Mutating an antibody Fv against a DUF3006 domain-containing protein

The target is a DUF3006 domain-containing protein from Paenibacillus, possibly a single domain of it.

Target sequence: MIRGVIELFECDIATIKVDDHTIEYPKHLLPIDAQVGDIVLIEGNKITLDKEATDAYKREADEAGRTEV

Starting VH and VL, each numbered sequentially: VH: QVQLVQSGAEVKETGESLNISCKVSGNGSRTGLISWVRQMPGNGLEWMGRINLRKQETNYRPSFQGHVTISADKSTSTAYLQWRSLKASDTAMYYCARRVFTFNPEDNELVPVAIWGQGTMVTVSS VL: EIVMTQSPLTLPVTPGAPASISCRSSQSLLDQISFSFLDWYLQKPGQSPQLLIYLVYNLASGVPDRFSGSGSGTDFTLKISRVEAEDVGVYYCMQSVGGRDFGQGTRLEIK

Predicted complex (target, then binder):
């Protein structure tokens, strides 16, 4: 199970970066709320939006910022 | 469909500057990694370096660092290979290449697409 | 930087005979997604290189099944079960785990 990051949307193409490689994926096959910077999960040849990983990353950033308030 | 179209052949003298180009067209033309590959006469392929078109980040093979400059204009989706001062040993065929994995909906698979430019012959005489 | 070493560098083959080309890397080509990023390219006379095999084993689109790839880690092999005249050219292995490094090339000739 491998994670990539949505780098760009251009027309119906989502560009996803995985290490030193680029994947072009149809945007309409992603959830409608997919955004640049979202983490995607690659399982074999299937790509899904990994909301848990994206949300966990955002939650960790919020918890780190909490100590500064 | 992605295509890579390179600028025409060049005949130059040592010490001259040169800028050759590789235009990327089709879907995804603003993204991906564009490599430059040198092939000296009678010799094999040598990867020189690459550029990320979106991020404008470059990586060079150490032996080419400082000798050539790789750049891009992302508004025109064009990658460049530049010399400030050509040497006779720069005589070679130069290719640009792009490889991405694409989703194939018929097979529900991710497959690579490897696209090469037609090549730019550079001849440098003293 | 990964040194890719091919053998043989020149391979004369009788038409219809099998051919085998070896590629060895100076370090493992496995990456964090557990794939070996080892490709094979063919450059036919007067042409740009074309992809034959990706991720060690997989035939690129339009490549006949008389081509096959094998290997792991540092040792990789391209095989042609029956060489045809259209197979003439220079074969390169290339790693793409980090950066790109080509082997020296193997020139396949009909003898």

All structures and mutation effects here come from computation, not from experiment.

In round 1, the starting binder is altered by VL S96->T, and its predicted grip on the target stays about as it was. This CDR-L3 residue hydrogen bonds to target H21 through its backbone, and threonine keeps that bond. VH V100 picks up packing against target I23, with no clear benefit. The starting design remains the baseline.

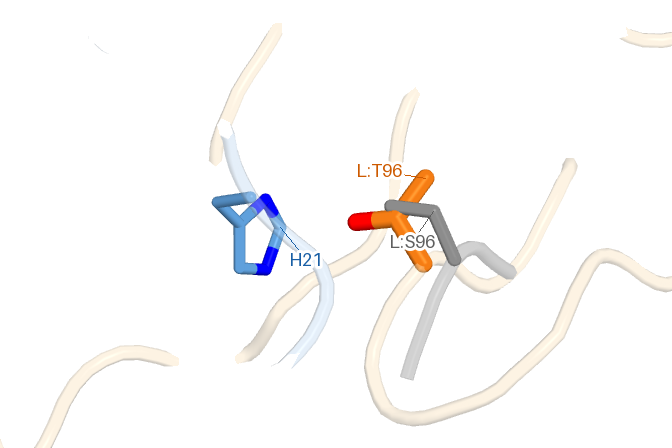
VL S96->T beside target H21, with the old side chain gray, the new one orange and target residues blue. Here and below, any dashes link polar atoms that lie close in one sampled model; the text follows the consensus of the predictions, so the two can differ.

In round 2, VL S96->Q likely loses to the baseline on binding. The variant cannot be placed on the target with confidence, so the fate of the bond to target H21 is unknown. Glutamine is longer than serine or threonine, and the position may lack room for it. S96 stays.

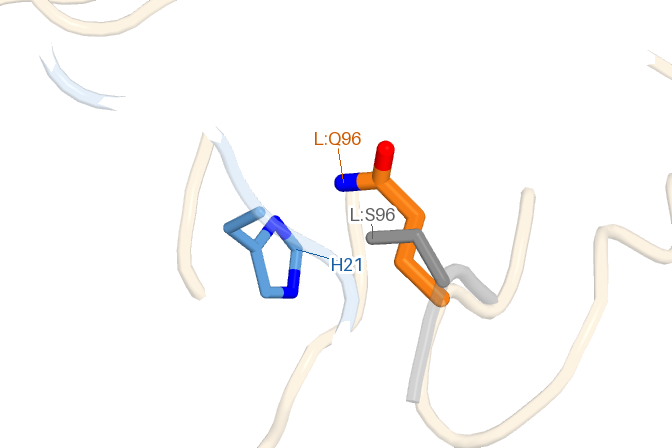
VL S96->Q near target H21, with the variant laid onto the earlier design's pose.

With VH T102->H in round 3, binding is expected to stay level with the baseline. In CDR-H3, threonine packs against target E24. Histidine keeps that packing and adds a hydrogen bond to E24, while VH N108 comes to rest against target N45. The new bond may only repay the cost of taking polar groups out of water. The mutation is not kept.

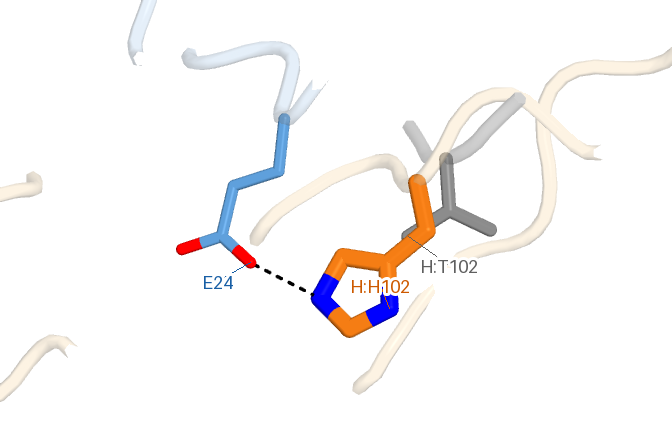
VH T102->H beside target E24.

In round 4, VL S96->I decreases the binder's predicted affinity. No reliable pose emerges to compare with serine's backbone bond to target H21. Isoleucine branches as threonine does, but is larger and has no hydroxyl. Taken together, the substitutions here suggest that the position suits a small, hydroxyl-bearing side chain. The baseline is unchanged.

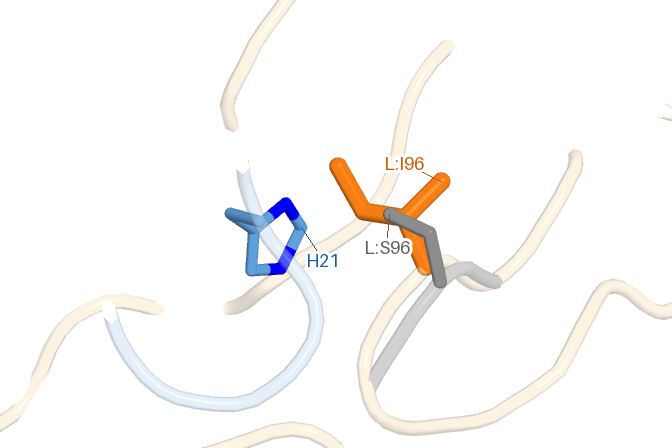
VL S96->I near target H21, with the variant laid onto the earlier design's pose.

Round 5 alters the binder by VH F101->Q, which loosens its modelled grip. In CDR-H3, F101 makes backbone-to-backbone hydrogen bonds with target T22 and E24, in the manner of paired strands, and lays its ring on target I23. The glutamine variant has no dependable pose. Its backbone could in principle make the same bonds, so the likelier problem is a polar amide facing a hydrophobic side chain. The mutation is dropped.

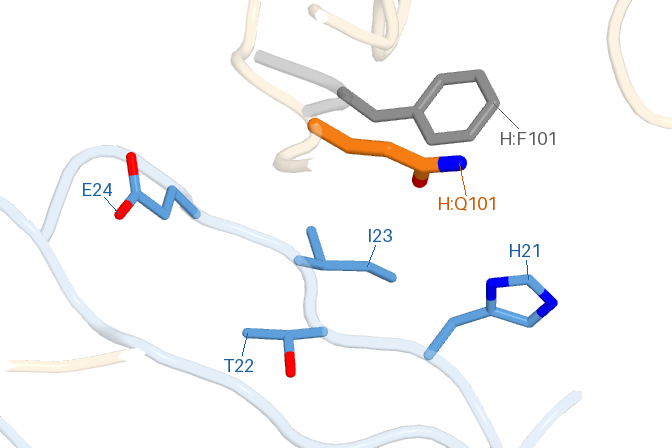
VH F101->Q with target H21, T22, I23 and E24.

In round 6, VH N52->E likely ties with the baseline on binding. This CDR-H2 asparagine only grazes target E7, and glutamate makes no lasting contact. VH R54 loses its packing and backbone-directed hydrogen bond to target E7, and VH T31 comes off target L8. The tie suggests that these contacts contribute little in their present form. N52 stays.

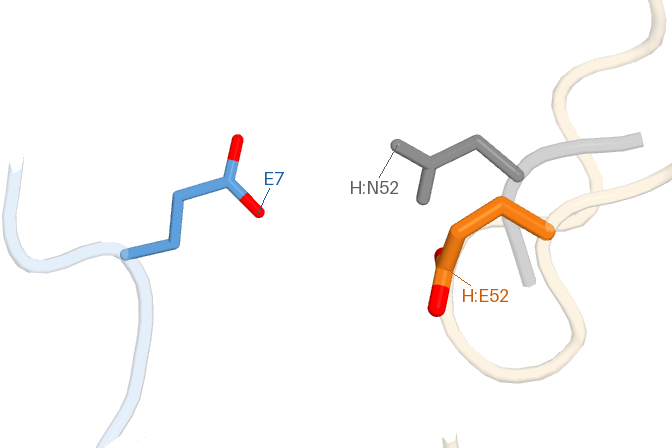
VH N52->E near target E7.

With VH L110->K in round 7, binding is expected to decrease relative to the baseline. This CDR-H3 leucine packs on target I23, as VH F101 does, whereas the lysine variant yields no trustworthy pose. A charged group is costly to bury, and it probably fits this hydrophobic patch poorly. L110 is retained.

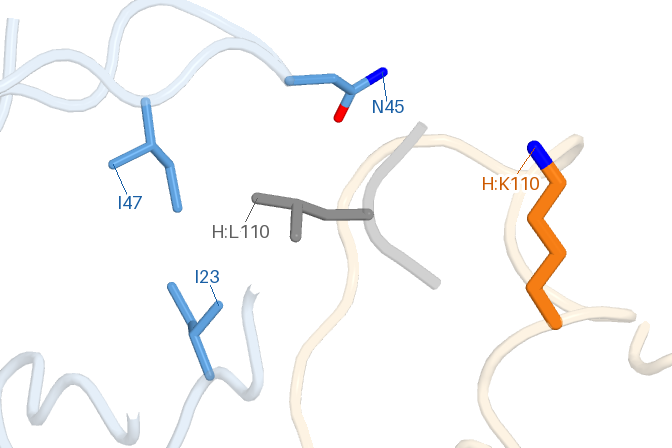
VH L110->K with target I23, N45 and I47, with the variant laid onto the earlier design's pose.

In round 8, the combination VH R98->K/VH F103->I/VL F37->N lowers predicted affinity. In the baseline, VH R98 forms a salt bridge with target E24. VH F103 bonds backbone to backbone with that same residue and packs on target Y25, P26 and L29, while VL F37 in CDR-L1 lies against target H21. The variant's pose is too uncertain to read. Lysine keeps the charge with less reach, and the other mutations remove aromatic rings, so any of them could be responsible. None is kept.

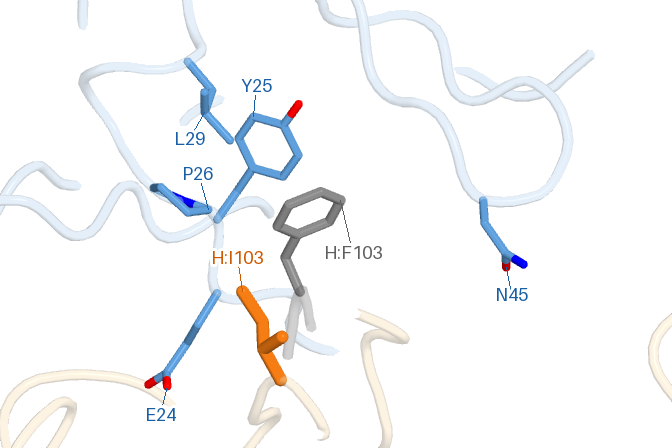
VH F103->I with target E24, Y25, P26, L29 and N45, with the variant laid onto the earlier design's pose.

Round 9 alters the binder by VH G32->E, leaving its computed grip much as it was. The CDR-H1 glycine sits at the edge of contact with target T22. Glutamate finds no steady partner, and neighbouring VH T31 stops packing on target T15. The added side chain seems tolerated but unused, and the starting design is still the baseline.

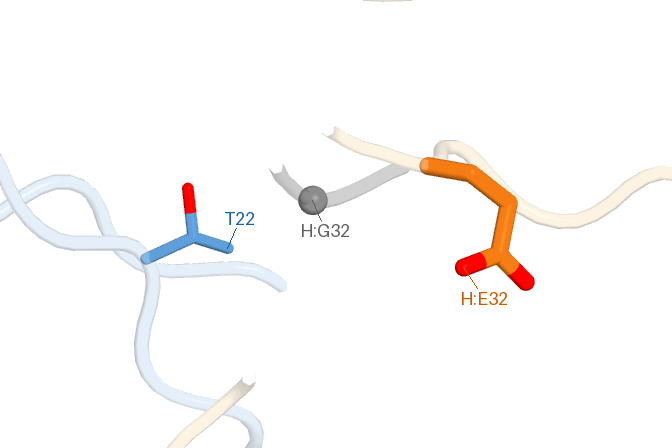
VH G32->E near target T22.

In round 10, VH R54->F likely beats the baseline on binding. In CDR-H2, arginine packs on target E7 and hydrogen bonds to its backbone, without forming a salt bridge. Phenylalanine gives up the bond, keeps the packing and extends it to target L8. Covering that leucine with a nonpolar ring appears to be worth more than the lost polar contact. This variant becomes the baseline.

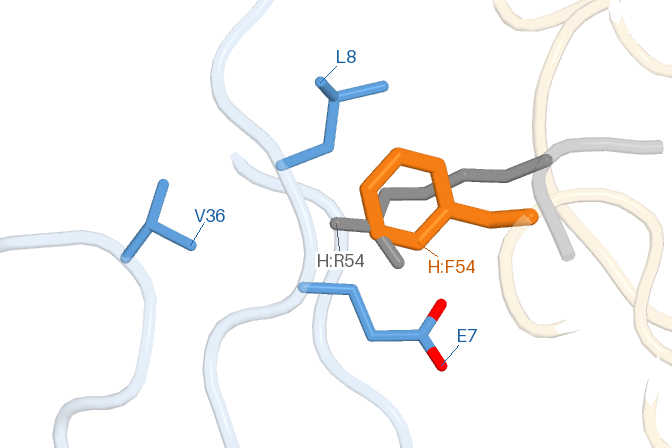
VH R54->F with target E7, L8 and V36.

With VH F101->I in round 11, binding is expected to increase relative to the baseline. Isoleucine preserves the backbone bonds to target T22 and E24 and the packing on I23, and also packs on target H21. The surrounding contacts shift. VH L110 trades target I23 for Y25 and bonds through its backbone to target N45, VH E109 packs on N45, and VL I33 leaves target I2. Unlike glutamine, isoleucine keeps the position hydrophobic, and its branched shape suits a strand, which may help the loop settle. The new baseline carries both F54 and I101 in VH.

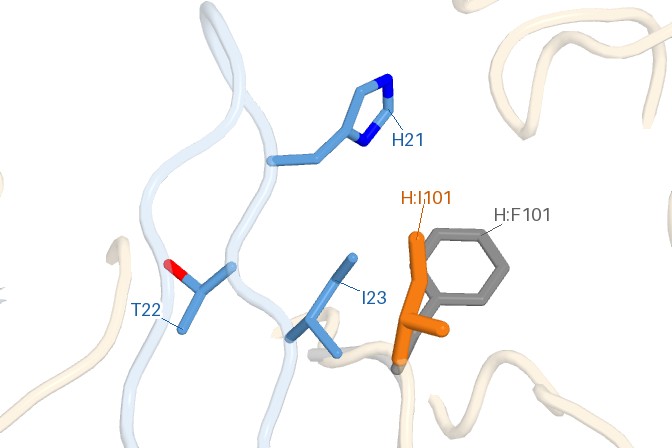
VH F101->I with target H21, T22 and I23.

In round 12, VL R100->W reduces the binder's predicted affinity. This CDR-L3 arginine forms a salt bridge with target D20 and hydrogen bonds to its backbone, while tryptophan makes no consistent contact. VH L33 also comes off target D20, and VH T31 loses its packing and hydrogen bond with target T15. A new salt bridge from VH K55 to target E7 and a backbone bond from VL G98 to target D20 apparently do not compensate. A bulky neutral ring seems a poor replacement for a positive charge beside this aspartate. R100 stays.

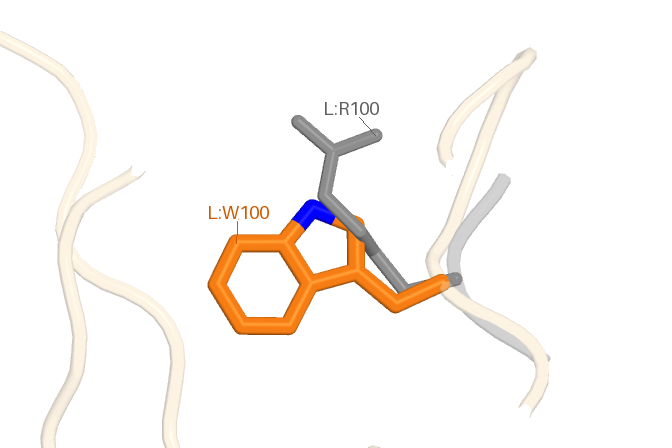
VL R100->W, with the old binder laid onto the new pose and no target residue close enough to be drawn.

Round 13 alters the binder by VH F103->Y, and the predicted grip is essentially unchanged. Tyrosine reproduces the backbone bond to target E24 and the packing on target Y25, P26 and L29. Elsewhere, the hydrogen bond from VH T31 to target T15 goes, as do the packing of VH E109 and the backbone bond of VH L110 at target N45. The shared ring appears to do the work, with nothing gained from the hydroxyl. The baseline keeps F103.

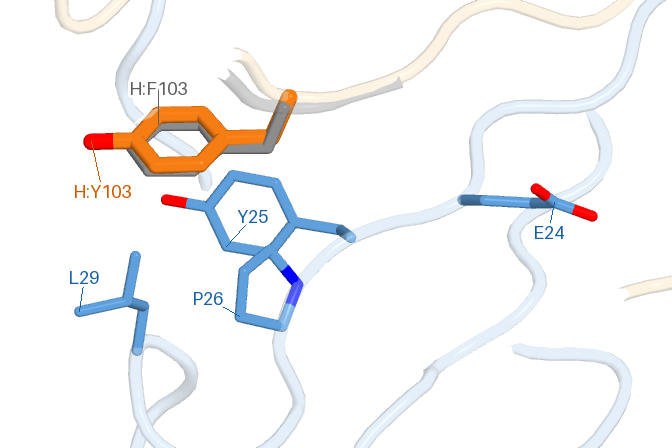
VH F103->Y with target E24, Y25, P26 and L29.

In round 14, VH G32->K likely loses to the baseline by a wide margin. Where glycine brushes target T22, lysine holds no contact. Its neighbours suffer: VH T31 loses packing on target L8 and its hydrogen bond to T15, and VH L33 leaves target D20. VH R30 gains packing on target E10, VH K55 a salt bridge to target E7, and VL I33 packing on target I2. Lysine may unsettle CDR-H1, but glutamate was tolerated on an earlier baseline, so bulk alone is an inadequate explanation and the contacts leave the size of the loss unclear. G32 stays.

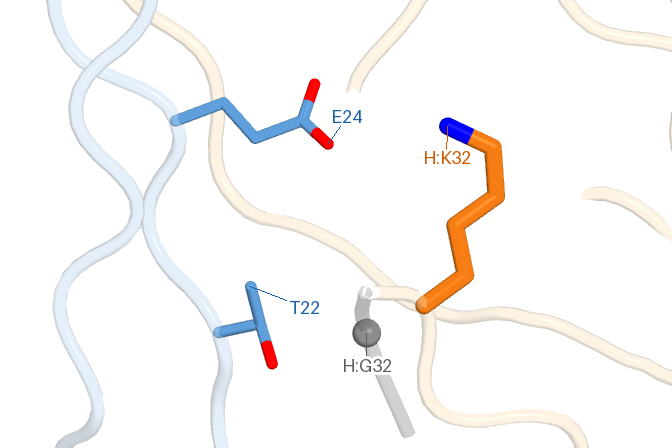
VH G32->K near target T22 and E24.

With VH I101->H in round 15, binding is expected to fall far below the baseline. Histidine retains the backbone bonds to target T22 and E24 and still packs on I23, but no longer on H21. VH R99 loses a hydrogen bond to target H21, VH L110 moves from target Y25 back to I23, and VH T102 gains packing on target E24. Since the backbone pairing survives, the side chain is the probable cause. Both polar residues tried here fare poorly against hydrophobic ones, which suggests that this position needs a nonpolar surface. I101 is retained.

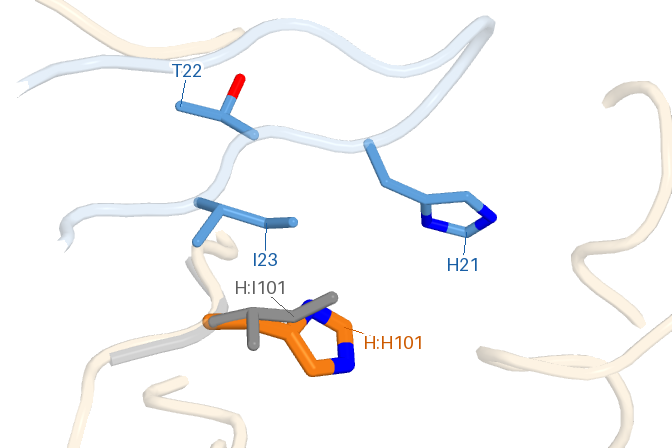
VH I101->H with target H21, T22 and I23.

In round 16, the combination VH R30->S/VH P105->E/VL F37->Y increases predicted affinity. In CDR-H1, serine replaces arginine's salt bridge to target E10 with a hydrogen bond. In CDR-H3, proline has no lasting contact, whereas glutamate packs on target P26 and L29 and hydrogen bonds to H28, extending the interface along a short helix. VL F37 has no steady contact in this baseline, and neither does tyrosine. VH E105 offers the most visible explanation, but no mutation is tested alone, so the credit cannot be assigned. All three enter the baseline.

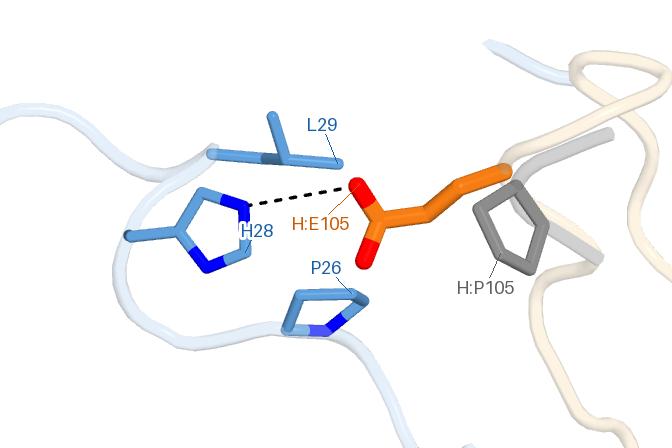
VH P105->E with target P26, H28 and L29.

Round 17 alters the binder by VH F54->Y/VH E105->T/VL R100->S, which greatly loosens its predicted grip. VH Y54 packs on target E7 and L8 as phenylalanine does. The shorter VH T105 only skims target P26, losing L29 and the bond to H28. VL R100 is by now only marginally in touch with target D20 and H21, and serine makes no steady contact. VL D31 also ends up near the like charge of target D19, while VH T31 loses its bond to target T15, VH E57 its salt bridge to target K17, and VL F35 its packing on target I23. Lost helix contacts and poorer charge matching may both matter, but the mutations cannot be separated. None is kept.

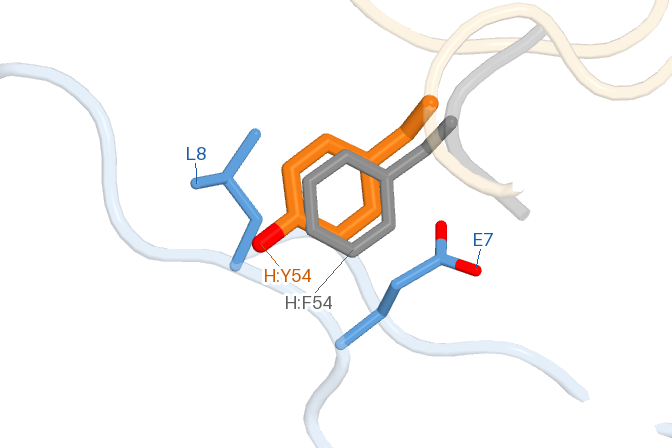
VH F54->Y with target E7 and L8.

The best design overall is the round 16 baseline, carrying VH R30->S/VH R54->F/VH F101->I/VH P105->E/VL F37->Y. It is predicted to bind far better than the starting design, with moderate confidence in the modelled interface.

Final sequences: VH: QVQLVQSGAEVKETGESLNISCKVSGNGSSTGLISWVRQMPGNGLEWMGRINLFKQETNYRPSFQGHVTISADKSTSTAYLQWRSLKASDTAMYYCARRVITFNEEDNELVPVAIWGQGTMVTVSS VL: EIVMTQSPLTLPVTPGAPASISCRSSQSLLDQISFSYLDWYLQKPGQSPQLLIYLVYNLASGVPDRFSGSGSGTDFTLKISRVEAEDVGVYYCMQSVGGRDFGQGTRLEIK

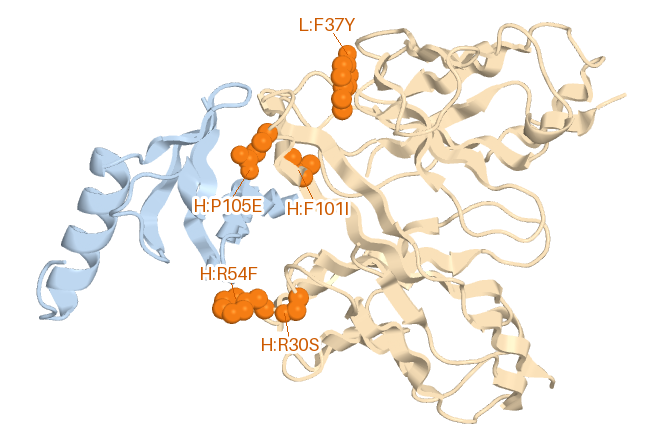
The whole final complex, with the target pale blue, the binder pale orange and the side chains that differ from the start as orange spheres.

For this target, the predictions favor a CDR-H3 that pairs its backbone with target T22 and E24 and covers the hydrophobic side chains nearby. VH 101 does best with isoleucine against target I23. VH 103 accepts phenylalanine or tyrosine over target Y25, P26 and L29, and VH 110 prefers leucine to lysine. In CDR-H2, phenylalanine at VH 54 is favored over arginine against target E7 and L8.

Polar contacts surround this packing in the final model. VH R50 pairs with target D20, VH R98 with target E24 and VH E57 with target K17. VH E105 reaches target H28 and VH S30 reaches target E10, although their individual value is unresolved. VL 96 suits serine or threonine, with its backbone bonded to target H21.

The predictions argue against polar side chains at VH 101, lysine at VH 32 or 110, glutamine or isoleucine at VL 96, and tryptophan in place of VL R100. They give little reason to add an isolated hydrogen bond, and more reason to improve nonpolar fit while preserving the backbone pairing and the charged partners around it.